Student: How does a small protein hold on to a site rich in arginine and lysine, with a few nonpolar patches among the charges? The target is a bacterial Rrf2 family transcriptional regulator.

Target sequence: MIHSPTCQHALRALIYLAEKDAPGPVLVREIADAAGVPRQSLAKILHGLRNKGLVRSTKGPGGGYQLARPSSELYVMDVIEAIDGRVELDRACILGLDVCTDHARCALHDVWKLFRENYVTTISSMTLHDAADALKRKRMVLPL

Starting binder: SALDLLFAFLDVLDDDEDEMFDKVLNFIMMIDNGDYDLDGDEFQNKLSKFKDLYEEFKALKAQ

Modelled complex:
């Protein structure tokens, strides 16, 4: 997997928040149900993302979480970096070896480097709004 | 730490224990929002009550 399970869960949760575009906080149970994430894991994820400034929390009845800024100002890479870190994505070996370098090559080095560089370049400009919009369009073509 | 305890508490709750889940989560949010002096008696007393509840729930589920 390119991203950790925690990162995948975080992305699903925040893309849901972007898609919902609610004027206020969304309950953790609602986010968990919509994203298919265990609510205990989601609580930990949202707490961490709140500490990184990507979400806000609201206490009390009707409380929950919401994006800290408009979804057009938050990037998919911001979430990935907050959970998994930038260095692992930029330099991680696809075989799980330490760090991918040009002079310590594994069998898949050249193909993986090309894929990784193109992937990082593409997602660095993708906002949560872009991701939510793309998902909405996918559902219109493939209604489930 | 206090947050480690509270997340451990969330981990032992079953899916049908919504009321306790919401109470623990609300306390976490209050800590995050800076509602407490973390060195103060009010916070420590409330944390102690949650610690007692956590141990109670843990003991019940071990049965």
């Amino acid at each position: 997997m390119i991203h950790s399970p925690t990162c995948q869960h975080a992305l699903r949760a925040l893309i849901y928040l972007a898609e919902k575009d609610a004027p206020g906080p969304v309950l953790v149970r609602e986010i968990a149900d919509a994203a298919g994430v265990p609510r205990q894991s989601l609580a930990k994820i949202l707490h961490g993302l709140r500490n990184k400034g990507l979400v806000r929390s609201t206490k009390g009845p009707g409380g929950g979480y919401q994006l800290a800024r408009p979804s057009s100002e938050l990037y998919v890479m911001d979430v990935i970096e907050a959970i998994d870190g930038r260095v692992e994505l930029d330099r991680a070996c696809i075989l799980g070896l330490d760090v991918c370098t040009d002079h310590a090559r594994c069998a898949l080095h050249d193909v993986w480097k090309l894929f990784r560089e193109n992937y990082v370049t593409t997602i660095s400009s993708m906002t949560l709004h872009d991701a939510a919009d793309a998902l909405k369009r996918k559902r219109m073509v493939l209604p489930l | 730490s206090a947050l480690d305890l509270l997340f451990a508490f969330l981990d032992v709750l079953d899916d049908d224990e919504d009321e306790m889940f919401d109470k623990v989560l609300n306390f976490i949010m209050m800590i995050d929002n800076g509602d407490y002096d973390l060195d103060g008696d009010e916070f420590q007393n409330k944390l102690s009550k949650f610690k007692d509840l956590y141990e109670e729930f843990k003991a019940l589920k071990a049965q």

Tutor: Carboxylates can pair with those charges and nonpolar side chains can cover the patches, if the geometry allows. Every structure and outcome here is computed, with no experimental confirmation. Each step alters the parent, the best design so far. Substituted residues are the binder's, and their contact partners are the target's.

Student: What about proline in place of Leu13 and glycine in place of Asp15? These loop residues hydrogen-bond through the backbone to Gln40 and Arg39, respectively.

Tutor: The variant is a much poorer predicted binder, with no reliable placement on the target. Proline lacks an amide hydrogen and glycine adds flexibility, so either may disturb the loop.

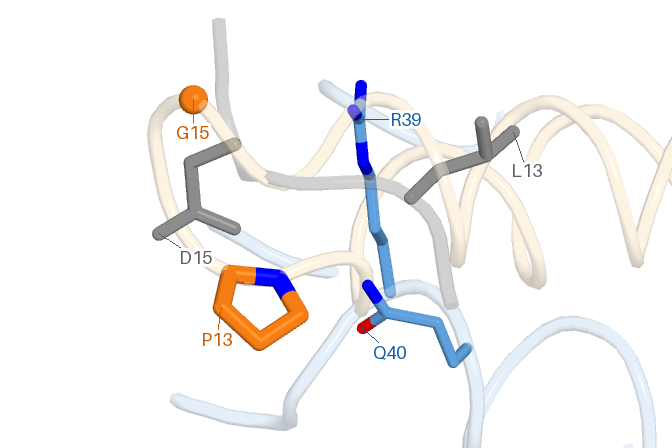
Pro13 and Gly15 overlaid on the parent's pose near target Arg39 and Gln40, with old side chains gray, new ones orange and target residues blue. Dashes in these pictures mark polar contacts in a single prediction; the text counts only contacts that most of the models share.

Student: And tyrosine in place of Asp32, with glutamate in place of Asp35? Asp32, in the second helix, hydrogen-bonds to His47 and Arg50; Asp35, in the following loop, pairs with Lys59.

Tutor: That gives a far poorer predicted binder, without a dependable pose. Glutamate keeps its charge, so the bulky, neutral tyrosine is the likelier problem, though neither is isolated.

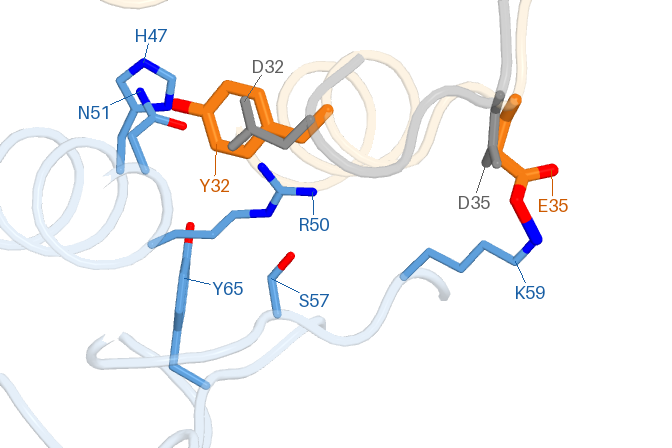
Tyr32 and Glu35 with target His47, Arg50 and Lys59.

Student: In the first helix, Phe7 rests against Ala43, Lys44 and His47, and Asp11 forms a salt bridge with Lys44. Suppose we put asparagine in place of Phe7 and leucine in place of Asp11?

Tutor: It is a much poorer predicted binder, and its position is uncertain. Removing both the ring and the charge probably leaves this helix little grip.

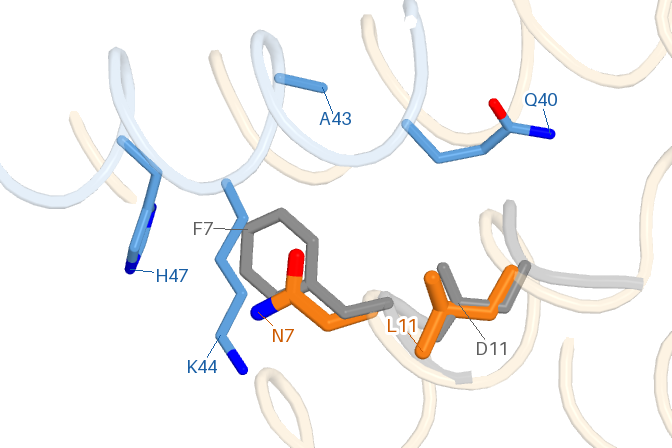
Asn7 and Leu11 with target Ala43, Lys44 and His47.

Student: What of tyrosine in place of both Asp14 and Phe21? Asp14 makes a backbone hydrogen bond to Arg39, while Phe21, in the second helix, lies against Arg39 and Gln40.

Tutor: The result is a far poorer predicted binder. Tyr21 meets Arg29 and Arg39 and bonds to the latter's backbone, but Tyr14 finds no lasting partner. The binder's Asp11 also loses its salt bridge, suggesting a shifted fit.

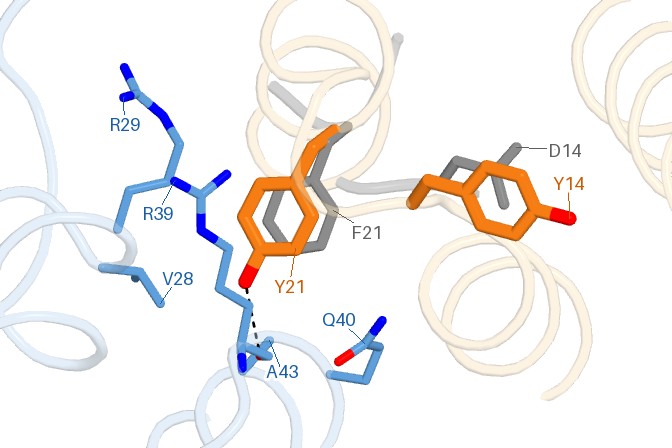
Tyr14 and Tyr21 with target Arg29, Arg39 and Gln40.

Student: How about lysine in place of Phe7, the ring beside Lys44, and glutamate in place of Asp14, which bonds to Arg39?

Tutor: This is a much poorer predicted binder, with no convincing arrangement. Lysine gives up the ring and would bring positive charge near the target's Lys44, plausibly a double cost.

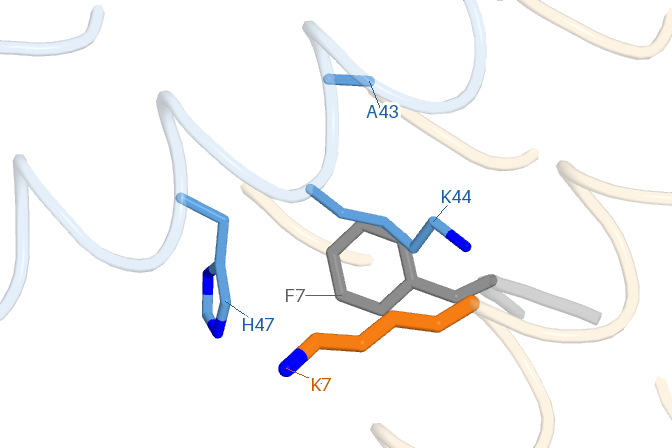
Lys7 with target Ala43, Lys44 and His47.

Student: In the second helix, Met29 touches Lys59, Gly64 and Tyr65, and Asn33 hydrogen-bonds to Ser57. What happens with isoleucine in place of Met29 and serine in place of Asn33?

Tutor: We get a better predicted binder, which becomes the parent. Ile29 sits against Ser57, Lys59 and Tyr65, while Ser33 only grazes Arg50 and Lys59. The binder's Asp22 now leans on the target's Arg29, and Asp14 loses its bond. Isoleucine, stiffer than methionine, may fit this patch well, but the substitutions share the credit.

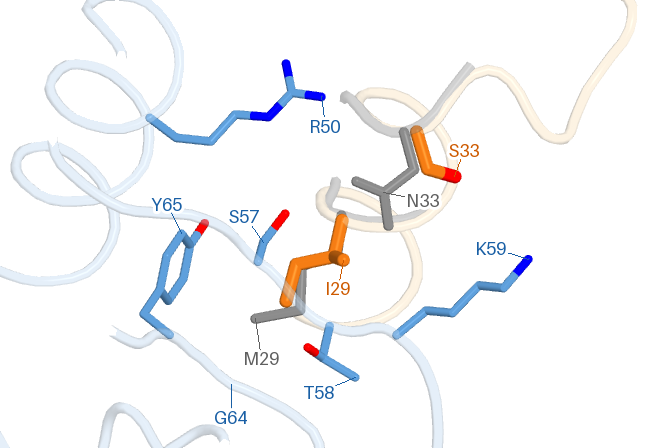
Ile29 and Ser33 with target Arg50, Ser57, Lys59 and Tyr65.

Student: Next is serine in place of Asp11, the partner of Lys44, and phenylalanine in place of Leu25, which touches Val28 from the second helix.

Tutor: That makes a far poorer predicted binder. Ser11 merely brushes Gln40. Phe25 reaches Val28, Ala43 and Tyr65, but the binder's Leu13 loses Gln40 and its Ile29 loses Tyr65. The ring may crowd its neighbours, on top of the lost salt bridge.

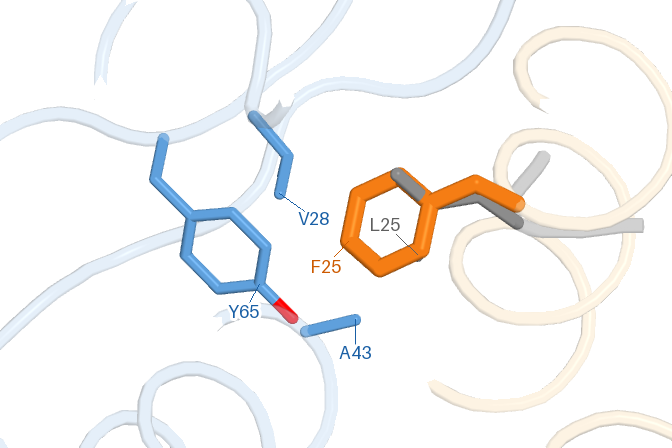
Phe25 with target Val28, Ala43 and Tyr65.

Student: And alanine in place of Leu25, beside Val28, with glutamate in place of Asp22, which pairs with Arg29?

Tutor: A much poorer predicted binder results. Glu22 keeps the salt bridge, but Ala25 makes no consistent contact, and the binder's Phe7 slips off Ala43. Alanine may be too small here.

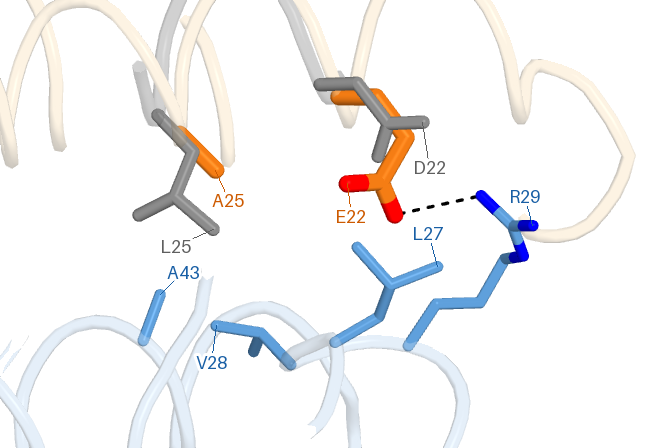
Glu22 and Ala25 with target Val28, Arg29 and Ala43.

Student: What about leucine in place of Phe7, against Ala43, Lys44 and His47, plus tyrosine in place of Leu10, which only skims Gln40 and Ala43?

Tutor: It is a far poorer predicted binder and has no trustworthy pose. Leucine may not replace a flat ring, or tyrosine may lack room.

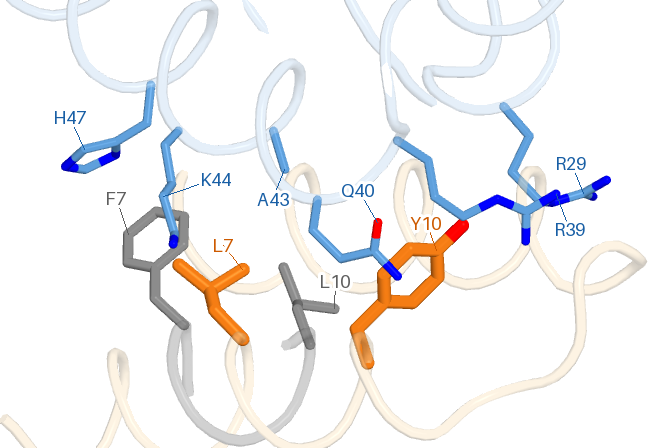
Leu7 and Tyr10 overlaid on the parent's pose near target Gln40, Ala43, Lys44 and His47.

Student: Phe21 now touches Val28, Arg29 and Arg39, and Asp35 lies along Lys59. How do tyrosine in place of Phe21 and glutamate in place of Asp35 fare?

Tutor: They yield a much poorer predicted binder. Tyr21 bonds to the Arg39 backbone but leaves Val28; Glu35 keeps the salt bridge but loses the close packing. These modest changes do not fully explain the drop.

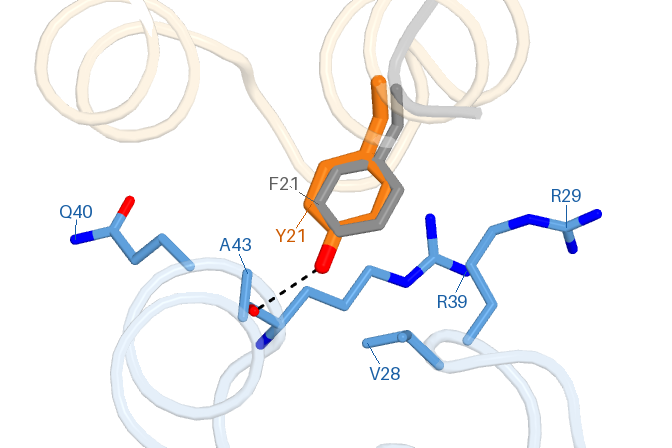
Tyr21 with target Val28, Arg29 and Arg39.

Student: Consider isoleucine in place of both Asp15, with its backbone bond to Arg39, and Leu25, next to Val28.

Tutor: The design is a far poorer predicted binder, lacking a settled placement. Exchanging a loop carboxylate for a branched hydrocarbon near arginine may be unfavorable, though Ile25 could contribute too.

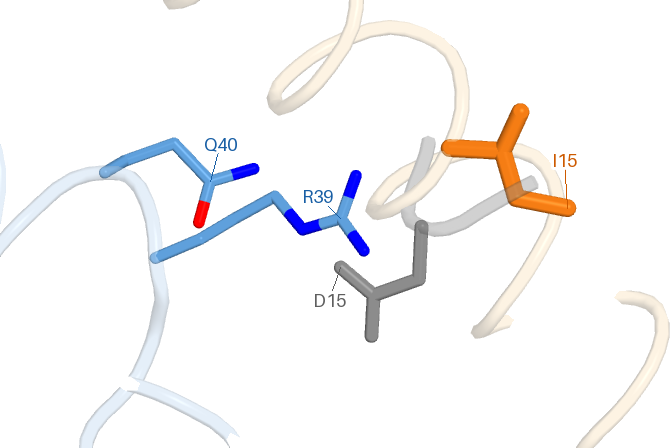
Ile15 overlaid on the parent's pose near target Arg39 and Gln40.

Student: What of glutamine in place of Leu10, lightly touching Gln40 and Ala43, and serine in place of Asp18, which bridges Arg29 and Arg39 from the second helix?

Tutor: That is a much poorer predicted binder, with no clear docking position. Serine cannot neutralize those arginines, which is the likeliest cost.

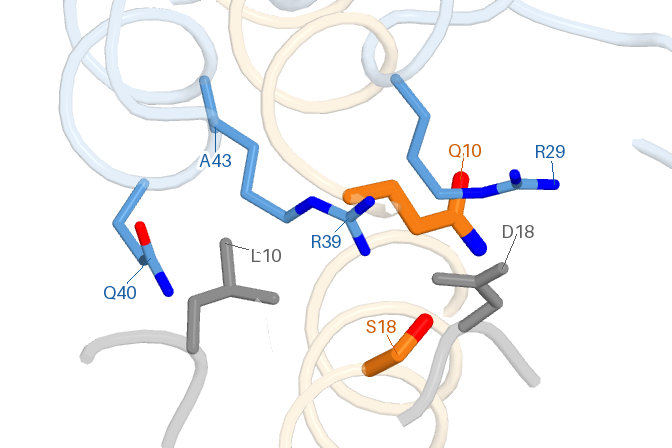
Gln10 and Ser18 overlaid on the parent's pose near target Arg29, Arg39 and Gln40.

Student: And glycine in place of Asp22, paired with Arg29, alongside serine in place of Asp32, bonded to His47 and Arg50?

Tutor: The pair makes a far poorer predicted binder. Ser32 preserves the hydrogen bonds but not the packing on Arg50. Gly22 loses Arg29, and the binder's Asp18 and Phe21 stop packing there. Lost charge and a more flexible helix may both matter.

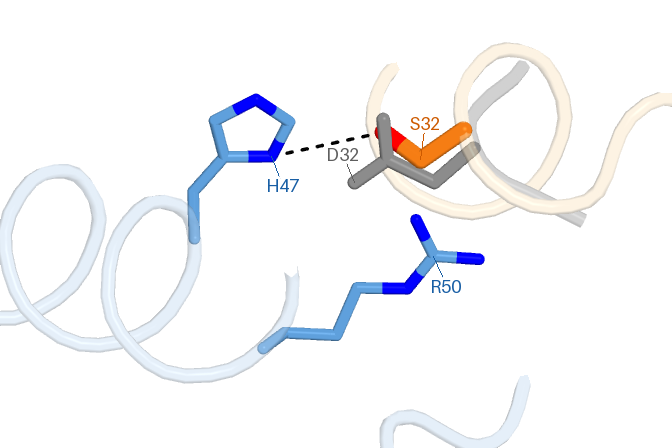
Ser32 with target His47 and Arg50.

Student: Suppose we put tyrosine in place of Phe7, against Ala43, Lys44 and His47, and glutamate in place of Ser33, which hardly reaches Arg50 and Lys59?

Tutor: It is a much poorer predicted binder, despite new polar contacts. Tyr7 hydrogen-bonds to His47 but leaves Ala43, and Glu33 engages Arg50 and Ser57. The binder's Phe21 loses Val28 and Arg29, so the new bonds may come at the expense of the overall fit.

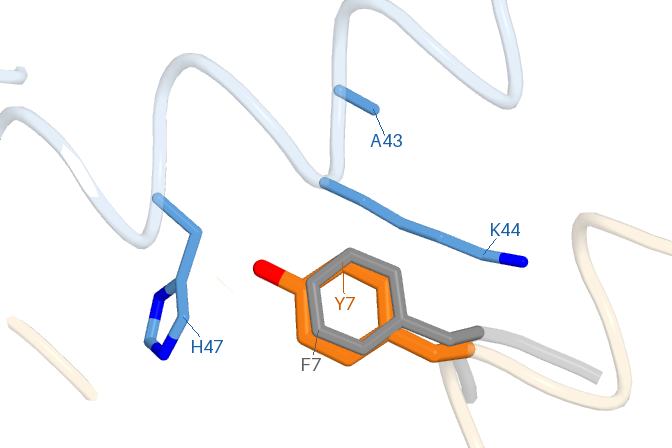
Tyr7 with target Ala43, Lys44 and His47.

Student: What about valine in place of Leu25, which touches Val28, and asparagine in place of Ser33, at the fringe of Arg50 and Lys59?

Tutor: This is a better predicted binder and takes over as the parent. Val25 only brushes Val28 and Tyr65, while the restored Asn33 hydrogen-bonds to Arg50 and to the side chain and backbone of Ser57. The binder's Ile29 gains Gly64. A compact valine may let the helix settle as the amide anchors it, though their effects are not separated.

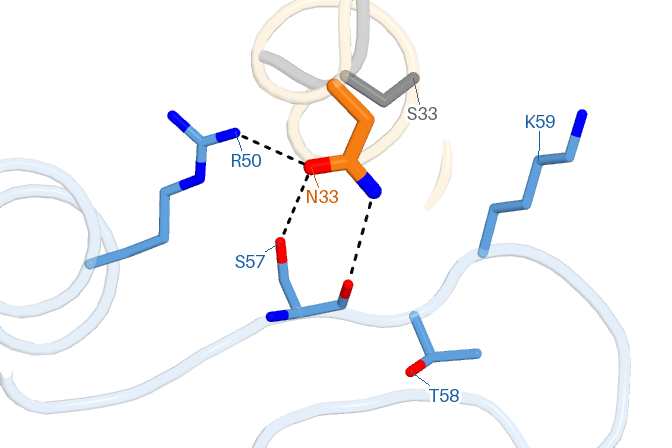
Asn33 with target Arg50, Ser57, Thr58 and Lys59.

Student: How about glutamate in place of Asp18, between Arg29 and Arg39, and arginine in place of Asp32, bonded to His47 and Arg50?

Tutor: The variant is a far poorer predicted binder. Glu18 retains its salt bridges. Arg32 bonds to Asn51 and keeps the backbone bond to Arg50, but trades the His47 bond for packing and sets its charge near Arg50. Repulsion is a plausible cause.

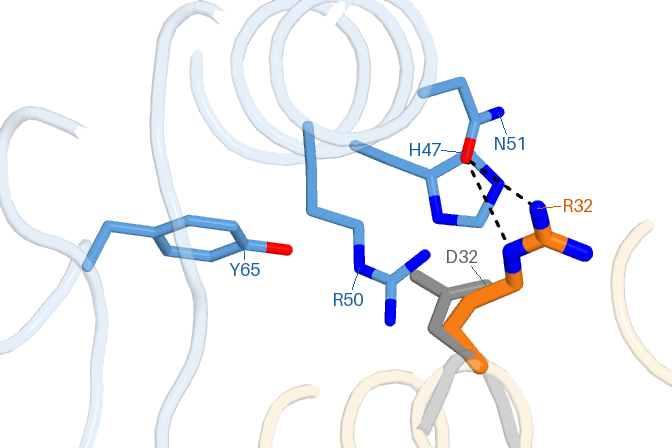
Arg32 with target His47, Arg50 and Asn51.

Student: And tyrosine in place of both Leu13, backbone-bonded to Gln40, and Phe21, against Val28, Arg29 and Arg39?

Tutor: That produces a much poorer predicted binder. Tyr21 keeps those partners and adds its bond to the Arg39 backbone, but Tyr13 has no stable contact, and the binder's Asn33 loses the Ser57 backbone. The loop may be displaced. Still, no design with Tyr21 has helped, so its hydroxyl is also suspect.

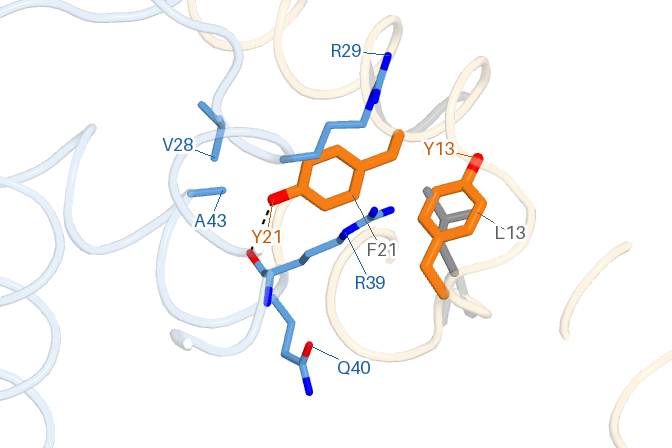
Tyr13 and Tyr21 with target Val28, Arg29, Arg39 and Gln40.

Student: What of alanine in place of Phe21, on that same patch, and lysine in place of Asp32, beside His47 and Arg50?

Tutor: It is a far poorer predicted binder, with no credible pose. Alanine removes the ring and lysine reverses a charge near Arg50; either could be responsible.

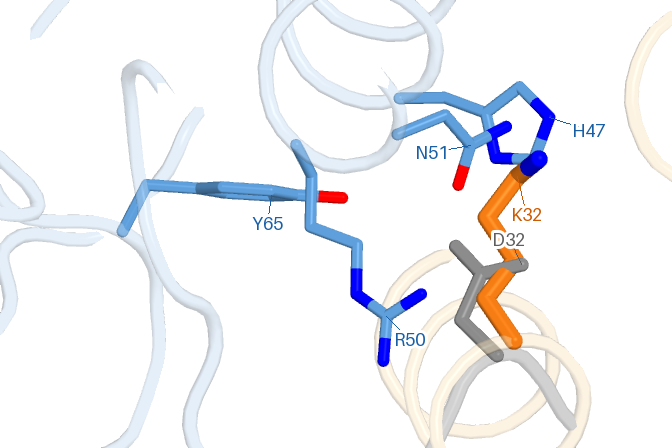
Ala21 and Lys32 overlaid on the parent's pose near target His47 and Arg50.

Student: Which design is best overall?

Tutor: The current parent, with valine in place of Leu25 and isoleucine in place of Met29. It is a far better predicted binder than the start, with a confidently modelled interface.

Final binder: SALDLLFAFLDVLDDDEDEMFDKVVNFIIMIDNGDYDLDGDEFQNKLSKFKDLYEEFKALKAQ

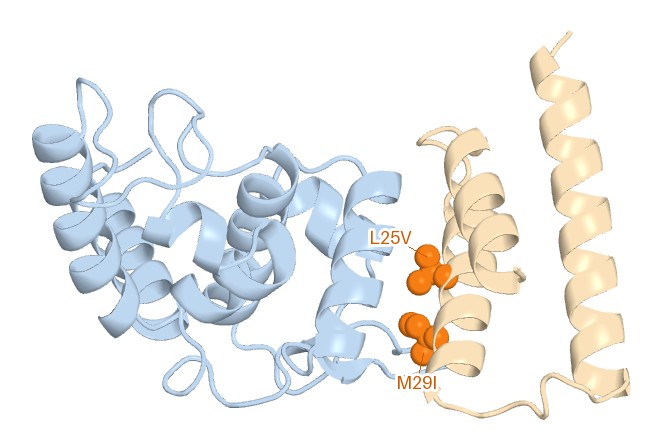
The final complex, with the target pale blue, the binder pale orange and side chains that differ from the start as orange spheres.

Student: So what does this target want from a binder?

Tutor: The predictions favor aspartates facing its positive charges: binder Asp11 at Lys44, Asp18 at Arg29 and Arg39, Asp22 at Arg29, Asp32 by His47 and Arg50, and Asp35 at Lys59. They favor phenylalanine at binder positions 7 and 21, a compact valine at 25, isoleucine at 29 against the target's Lys59 and Tyr65, and asparagine at 33 bonding to Arg50 and Ser57. The binder's loop at Leu13 and Asp15 should keep its backbone bonds to Gln40 and Arg39.

Because substitutions come in pairs, individual preferences remain inferences. The predictions argue against positive charge at binder positions 7 and 32, removing the aspartates, shrinking or hydroxylating the phenylalanines, and chasing a new hydrogen bond at the cost of existing packing.